Client: The target is GrpE protein from Actinomycetes: MHTTAGDGAAPEHTEAANPDRTDPESGRTEWGADMTVVGSEAVSDPLNRALAERAKLIELCMYALDRARSIGVAERLSEGMDGIGVKVLRPDGERFDPCHHEAAGTVDTDDPDRDGLIAETEVVGFADRDRLVRPPVVTVYQLVVAESPRSRR

The starting minibinder is: SRRPRRALRRFLRRLRRALRRAGLPASVEGIREVFRRNPAAYFYYRWFKEKLGITLEDLARRARQ

In silico complex, binder last:
């Protein structure tokens, strides 16, 4: 079970599709390629195309995982992504770090050892090997303390 | 090294937005009120203070820019 709190939490990848290259009206042979048959983009990017397709499928799997209503489906998606190096991030108990997490709220605690630790992951994040694709959205433990007296209207 | 600065820029955008929506000044006093209303934002500030030495006065100055 996971809570899909992702209203507006779409990664900043909602930009228009960005092909790595300009429009592909090529096929021109006006200059020194091997042969006129070698389209300017045809086979020159087989690895780049595979990587782009992989990235698109990862985005679809993240979308599907966010909306999965079945624990079994969510587990299968997570296992599949793990198999290709995409980790689901659920950093419960770790220390909050704004470079890696998005804090959406707090949970009160009277235990000083919990202050600043992640209490719950509300929306899982994703990392593709070493690259953070989407930070998890978390709540953070807050030690109960008095507010500063300077906070006034 | 670039990750903390990027995170700070994102935080400043959110802070400016919160100040505007609440009609609060870009000042230490306004920022403290944002933290009172949004406790999670306080944890961002605490992290930046510990890692980068950012003070509330620094935040106020940057939020006015």

Consultant: The structures and effects discussed here are computed predictions, plausible but unverified by measurement.

Client: How does binding shift, if at all, with A40Y in the binder?

Consultant: It is predicted to shift sharply downward. In the parent, our best design so far, A40 on helix 3 rests against target A103 and G105. The mutant has no reliable pose, probably because a tyrosine ring cannot fit where a methyl group sits so close to the target.

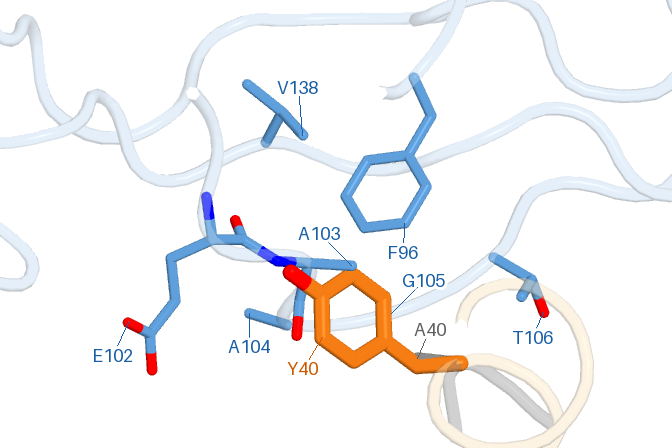
A40Y overlaid on the parent's pose near target A103 and G105, with the old side chain gray, the new one orange and target residues blue. The close-ups each come from a single predicted structure, whose polar contacts are dashed; the discussion ignores those that don't recur across predictions.

Client: Is R36H+F48Y a worse binder than the parent?

Consultant: Yes, it is predicted to bind far worse, with no dependable placement. Binder R36 on helix 2 has no stable target contact, while F48 on helix 3 touches target P98. An added hydroxyl may suit that nonpolar contact poorly, but either mutation could be responsible.

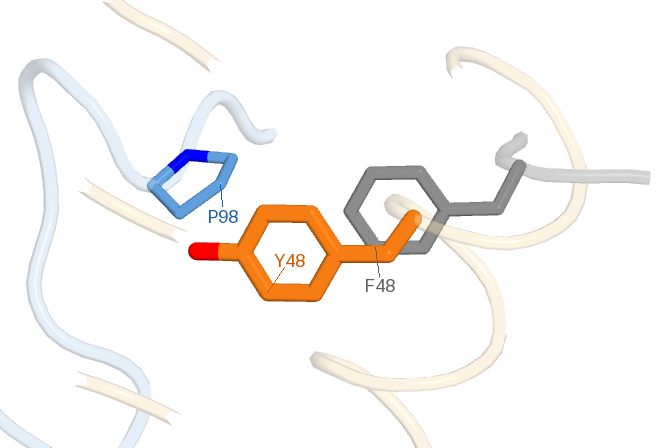
F48Y beside target P98.

Client: Does E29T leave the target bound more firmly?

Consultant: No, less firmly, according to the prediction. Neither glutamate nor threonine at this helix 2 position makes lasting contact with the target, so the contacts don't explain the loss.

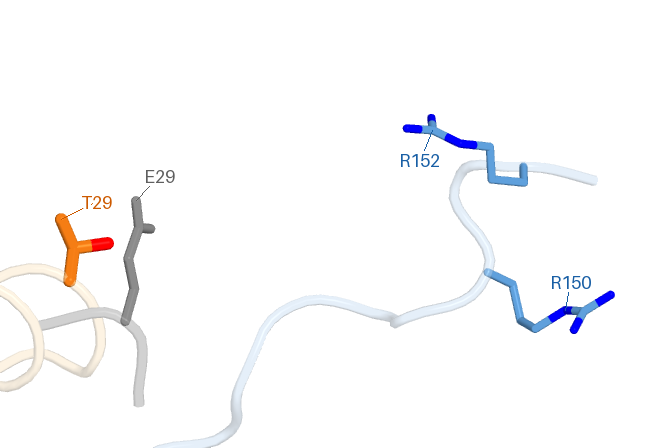
E29T with target R150 and R152.

Client: Does R9A outperform the parent in binding?

Consultant: It does in the model, and becomes the new parent. Position 9 on helix 1 has no steady hold on the target before or after, though the pose moves. Alanine favors helices and may ease repulsion in this arginine-rich stretch, but that is an inference.

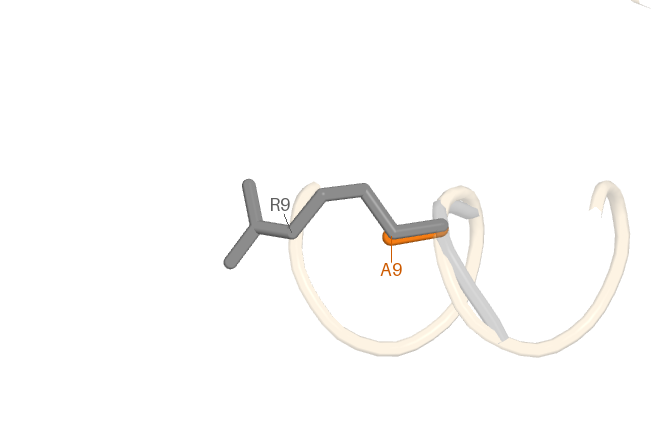
R9A, with the earlier binder overlaid on the new pose.

Client: What's the binding verdict on P4H?

Consultant: Unfavorable: weaker predicted binding. P4 on helix 1 sits against target C99, which histidine only grazes. The binder shifts, gaining hydrogen bonds from R46 to target Q142 and from W47 to the backbone of target F96. However, binder A40, F43 and W47 lose their packing against target A103, T106 and D97, respectively. That lost fit seems to outweigh the new bonds.

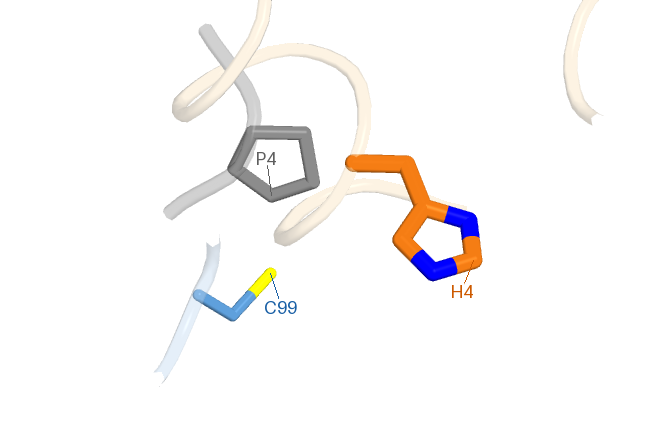
P4H beside target C99.

Client: Which way does binding move, if at all, with W47R?

Consultant: Steeply downward, the model suggests. W47 on helix 3 lies across the target's loop at D97, P98 and C99, whereas the mutant finds no convincing pose. A flexible, charged arginine is probably a poor substitute for a broad ring on that surface.

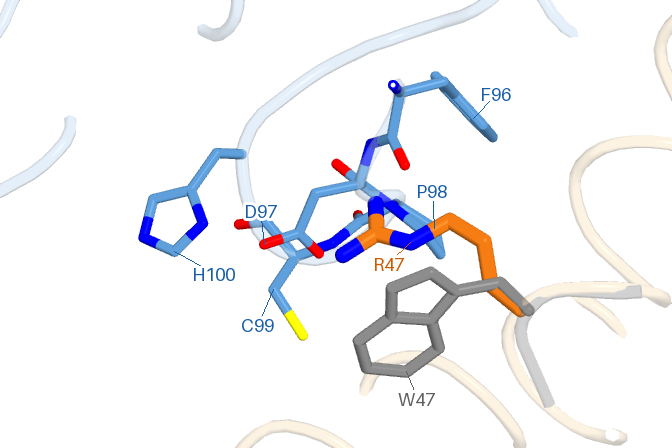
W47R overlaid on the parent's pose near target D97, P98 and C99.

Client: Does R14H+P39Y bind worse than the parent?

Consultant: Yes, predicted binding is much worse, and the pose becomes uncertain. In the starting design, R14 on helix 1 forms a salt bridge with target E102, and P39 on helix 3 meets target T106. Histidine may lose the bridge, or tyrosine may crowd the target's strand; this mutant cannot separate the two.

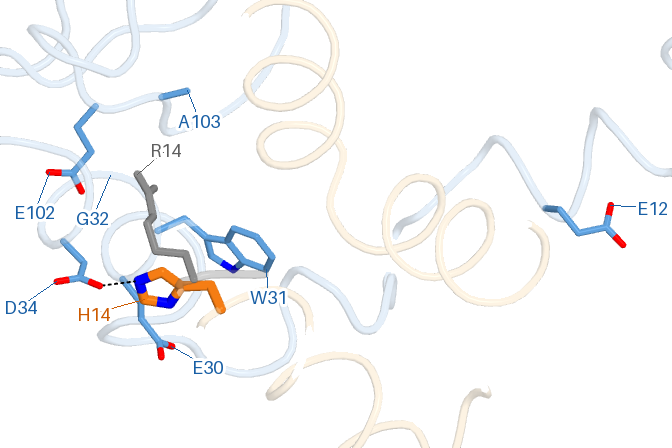
R14H near target W31, D34 and E102.

Client: Is the target held more firmly after R3E+F43Y?

Consultant: Yes, more firmly in the prediction, so both mutations join R9A in the parent. The pose shifts, with position 3 on helix 1 still touching target C99. On helix 3, Y43 keeps phenylalanine's contacts with target F96, T106, G116, V140 and Q142, and adds packing and a hydrogen bond to D115. Offering that carboxylate a hydroxyl while keeping the ring plausibly helps, though R3E may also contribute.

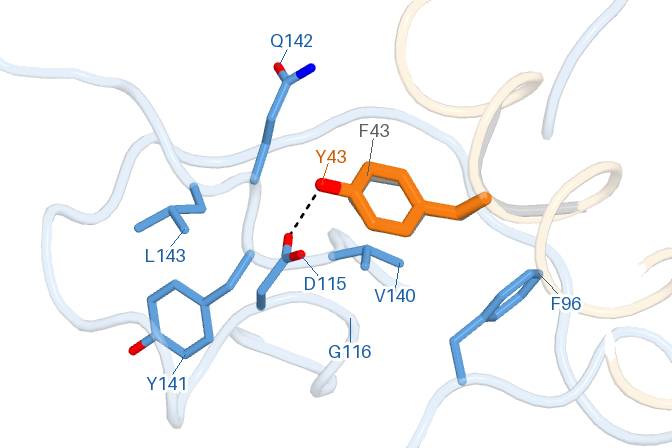
F43Y among target F96, D115, G116, V140 and Q142.

Client: Is it fair to say W47Y outperforms this parent?

Consultant: No, predicted performance is on par, so W47 stays. In a shifted pose, tyrosine retains target P98 and C99 but lets go of D97. Set beside W47R, this suggests that an aromatic face matters more here than tryptophan's full size.

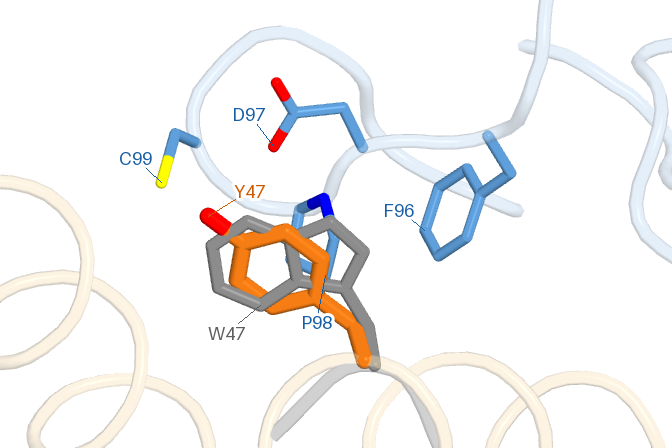
W47Y beside target D97, P98 and C99.

Client: What's the verdict on R14Q?

Consultant: Indifferent: no real change in expected binding, and the parent stands. Binder R14 now lies against target W31 and forms salt bridges with D34 and E102. Glutamine maintains none of these. Perhaps the bridges barely repay the cost of drawing charged groups away from water.

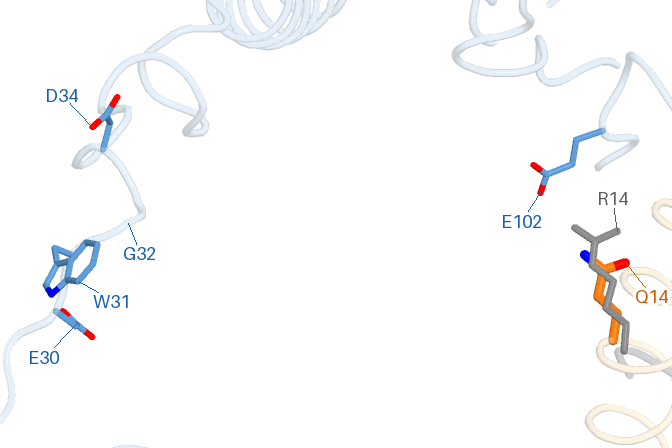
R14Q near target W31, D34 and E102.

Client: Does binding shift with R46A+K49R?

Consultant: It is not predicted to shift appreciably, so neither helix 3 mutation is kept. Binder R46 pairs with target D115 but also sits near the positive charge of target R95. Alanine removes both interactions, which may offset each other. Position 49 makes no persistent target contact as lysine or arginine.

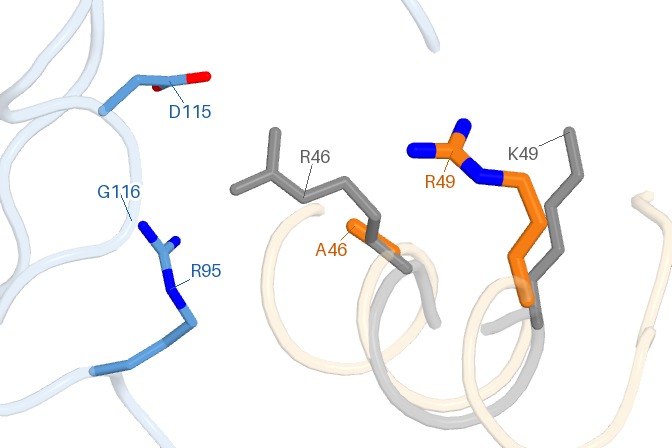
R46A+K49R with target R95, D115 and G116.

Client: Is R46A alone a worse binder than the parent?

Consultant: No, it is modelled to bind about the same, and the parent is unchanged. Alanine again gives up both the attraction to target D115 and the repulsion from R95. So K49R is unlikely to be hiding a loss in the previous mutant.

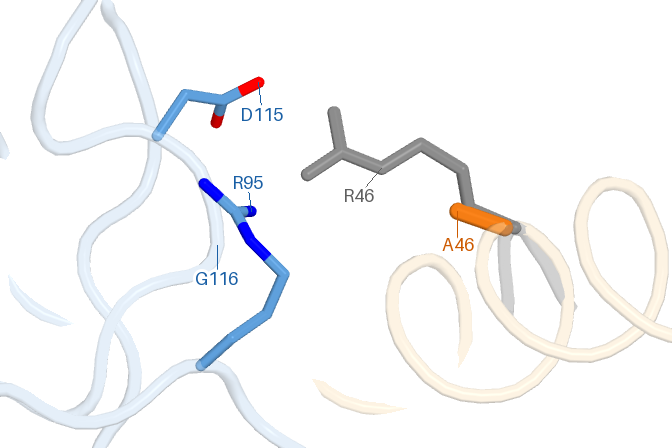
R46A near target R95, D115 and G116.

Client: Does F11I+Y44W hold the target more firmly?

Consultant: No, far less firmly by prediction, with no trustworthy pose. In the parent, F11 on helix 1 meets target W31. Y44 on helix 3 nestles against target F96, P98 and A103, hydrogen bonding to E102 and the A103 backbone. Tryptophan is bulkier and lacks the hydroxyl, while isoleucine removes an aromatic partner for W31. Either could do the damage.

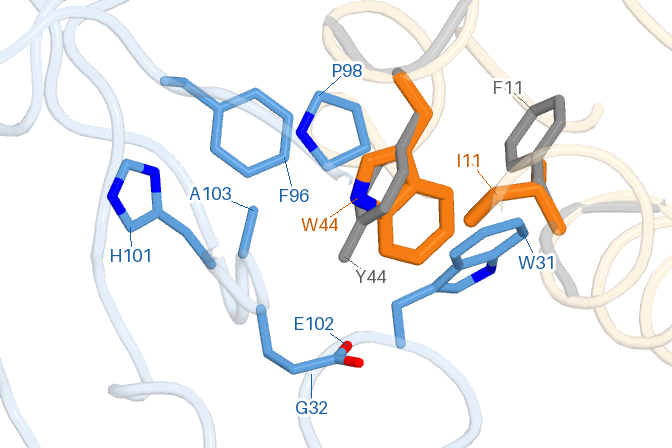
F11I+Y44W overlaid on the parent's pose near target W31, F96, P98, E102 and A103.

Client: Would Y43N outperform the parent?

Consultant: No, it is expected to underperform. Asparagine still reaches target F96 and V140 but loses T106, G116, Q142 and D115, including the hydrogen bond. Binder P39 also leaves target T106, while binder A40 gains target A104 and binder R46 is no longer close to target R95. A short polar side chain apparently cannot replace the ring's bulk and reach.

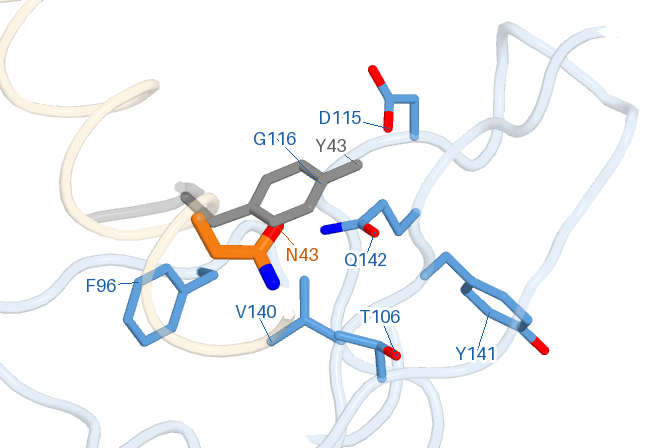
Y43N among target F96, T106, D115, V140 and Q142.

Client: And the binding verdict on E3Q?

Consultant: Neutral: no real change is predicted, so E3 remains. Glutamine keeps the contact with target C99 and adds a hydrogen bond to H100 as the pose adjusts. Neither that bond nor a negative charge here appears decisive.

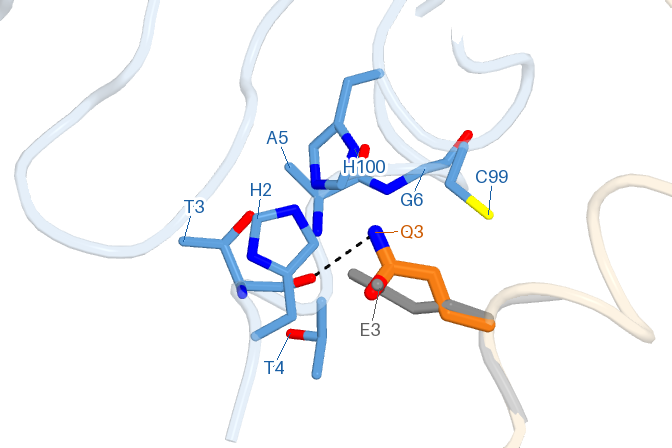
E3Q near target C99 and H100, with the parent overlaid on the new pose.

Client: How does binding respond to F11I+Y44I?

Consultant: It falls sharply in the prediction, leaving no credible pose. Isoleucines replace the binder rings that meet target W31 and the F96, P98 and A103 patch, and I44 has no hydroxyl for hydrogen bonding. Both mutants with a change at position 44 also carry F11I, so the loss could come from either position or both.

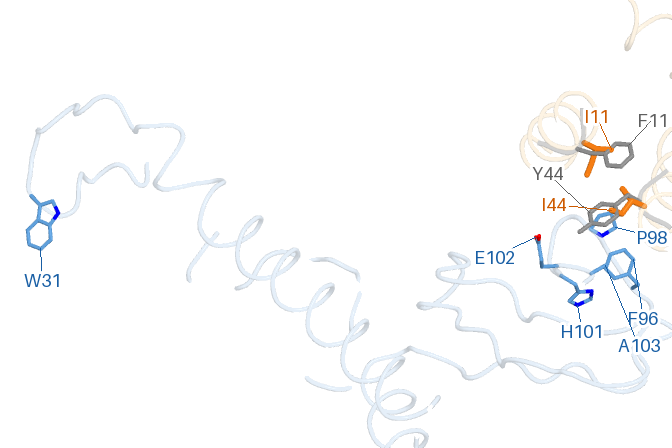
F11I+Y44I near target W31, F96, P98, E102 and A103.

Client: Which design comes out best overall?

Consultant: R3E+R9A+F43Y, which has a confidently modelled interface and is predicted to bind far better than the start: SREPRRALARFLRRLRRALRRAGLPASVEGIREVFRRNPAAYYYYRWFKEKLGITLEDLARRARQ

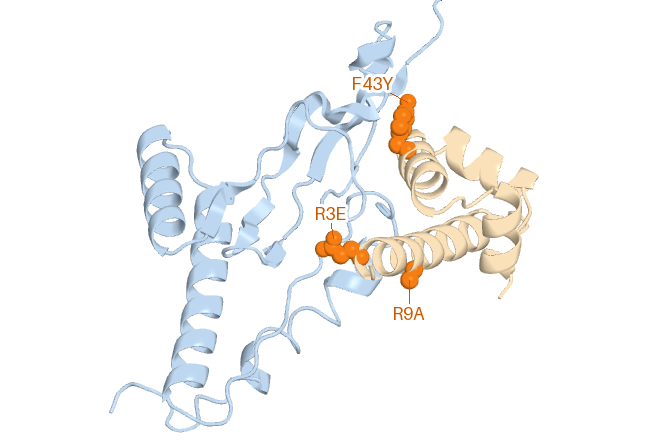
The final complex, with the target pale blue, the binder pale orange and the side chains changed by R3E+R9A+F43Y as orange spheres.

Client: What does this target want from a binder?

Consultant: The predictions favor a closely fitting aromatic face on binder helix 3. At 43, that means a ring against target F96 and V140, with tyrosine also reaching D115. At 47, tryptophan or tyrosine covers target P98 and C99. Position 40 appears to need a small side chain against target A103 and G105. On helix 1, proline is preferred over histidine at 4, beside target C99, and alanine over arginine at 9, outside the interface.

They also favor keeping binder F11 against target W31, P39 against T106, and Y44 and F48 around P98, although that evidence comes only from paired mutations. The salt bridges from binder R14 and R46 each look dispensable, and position 3 accepts glutamate or glutamine. The changes to avoid are bulk at 40, trading the ring for asparagine at 43 or arginine at 47, and E29T, which lowers predicted binding despite making no steady contact.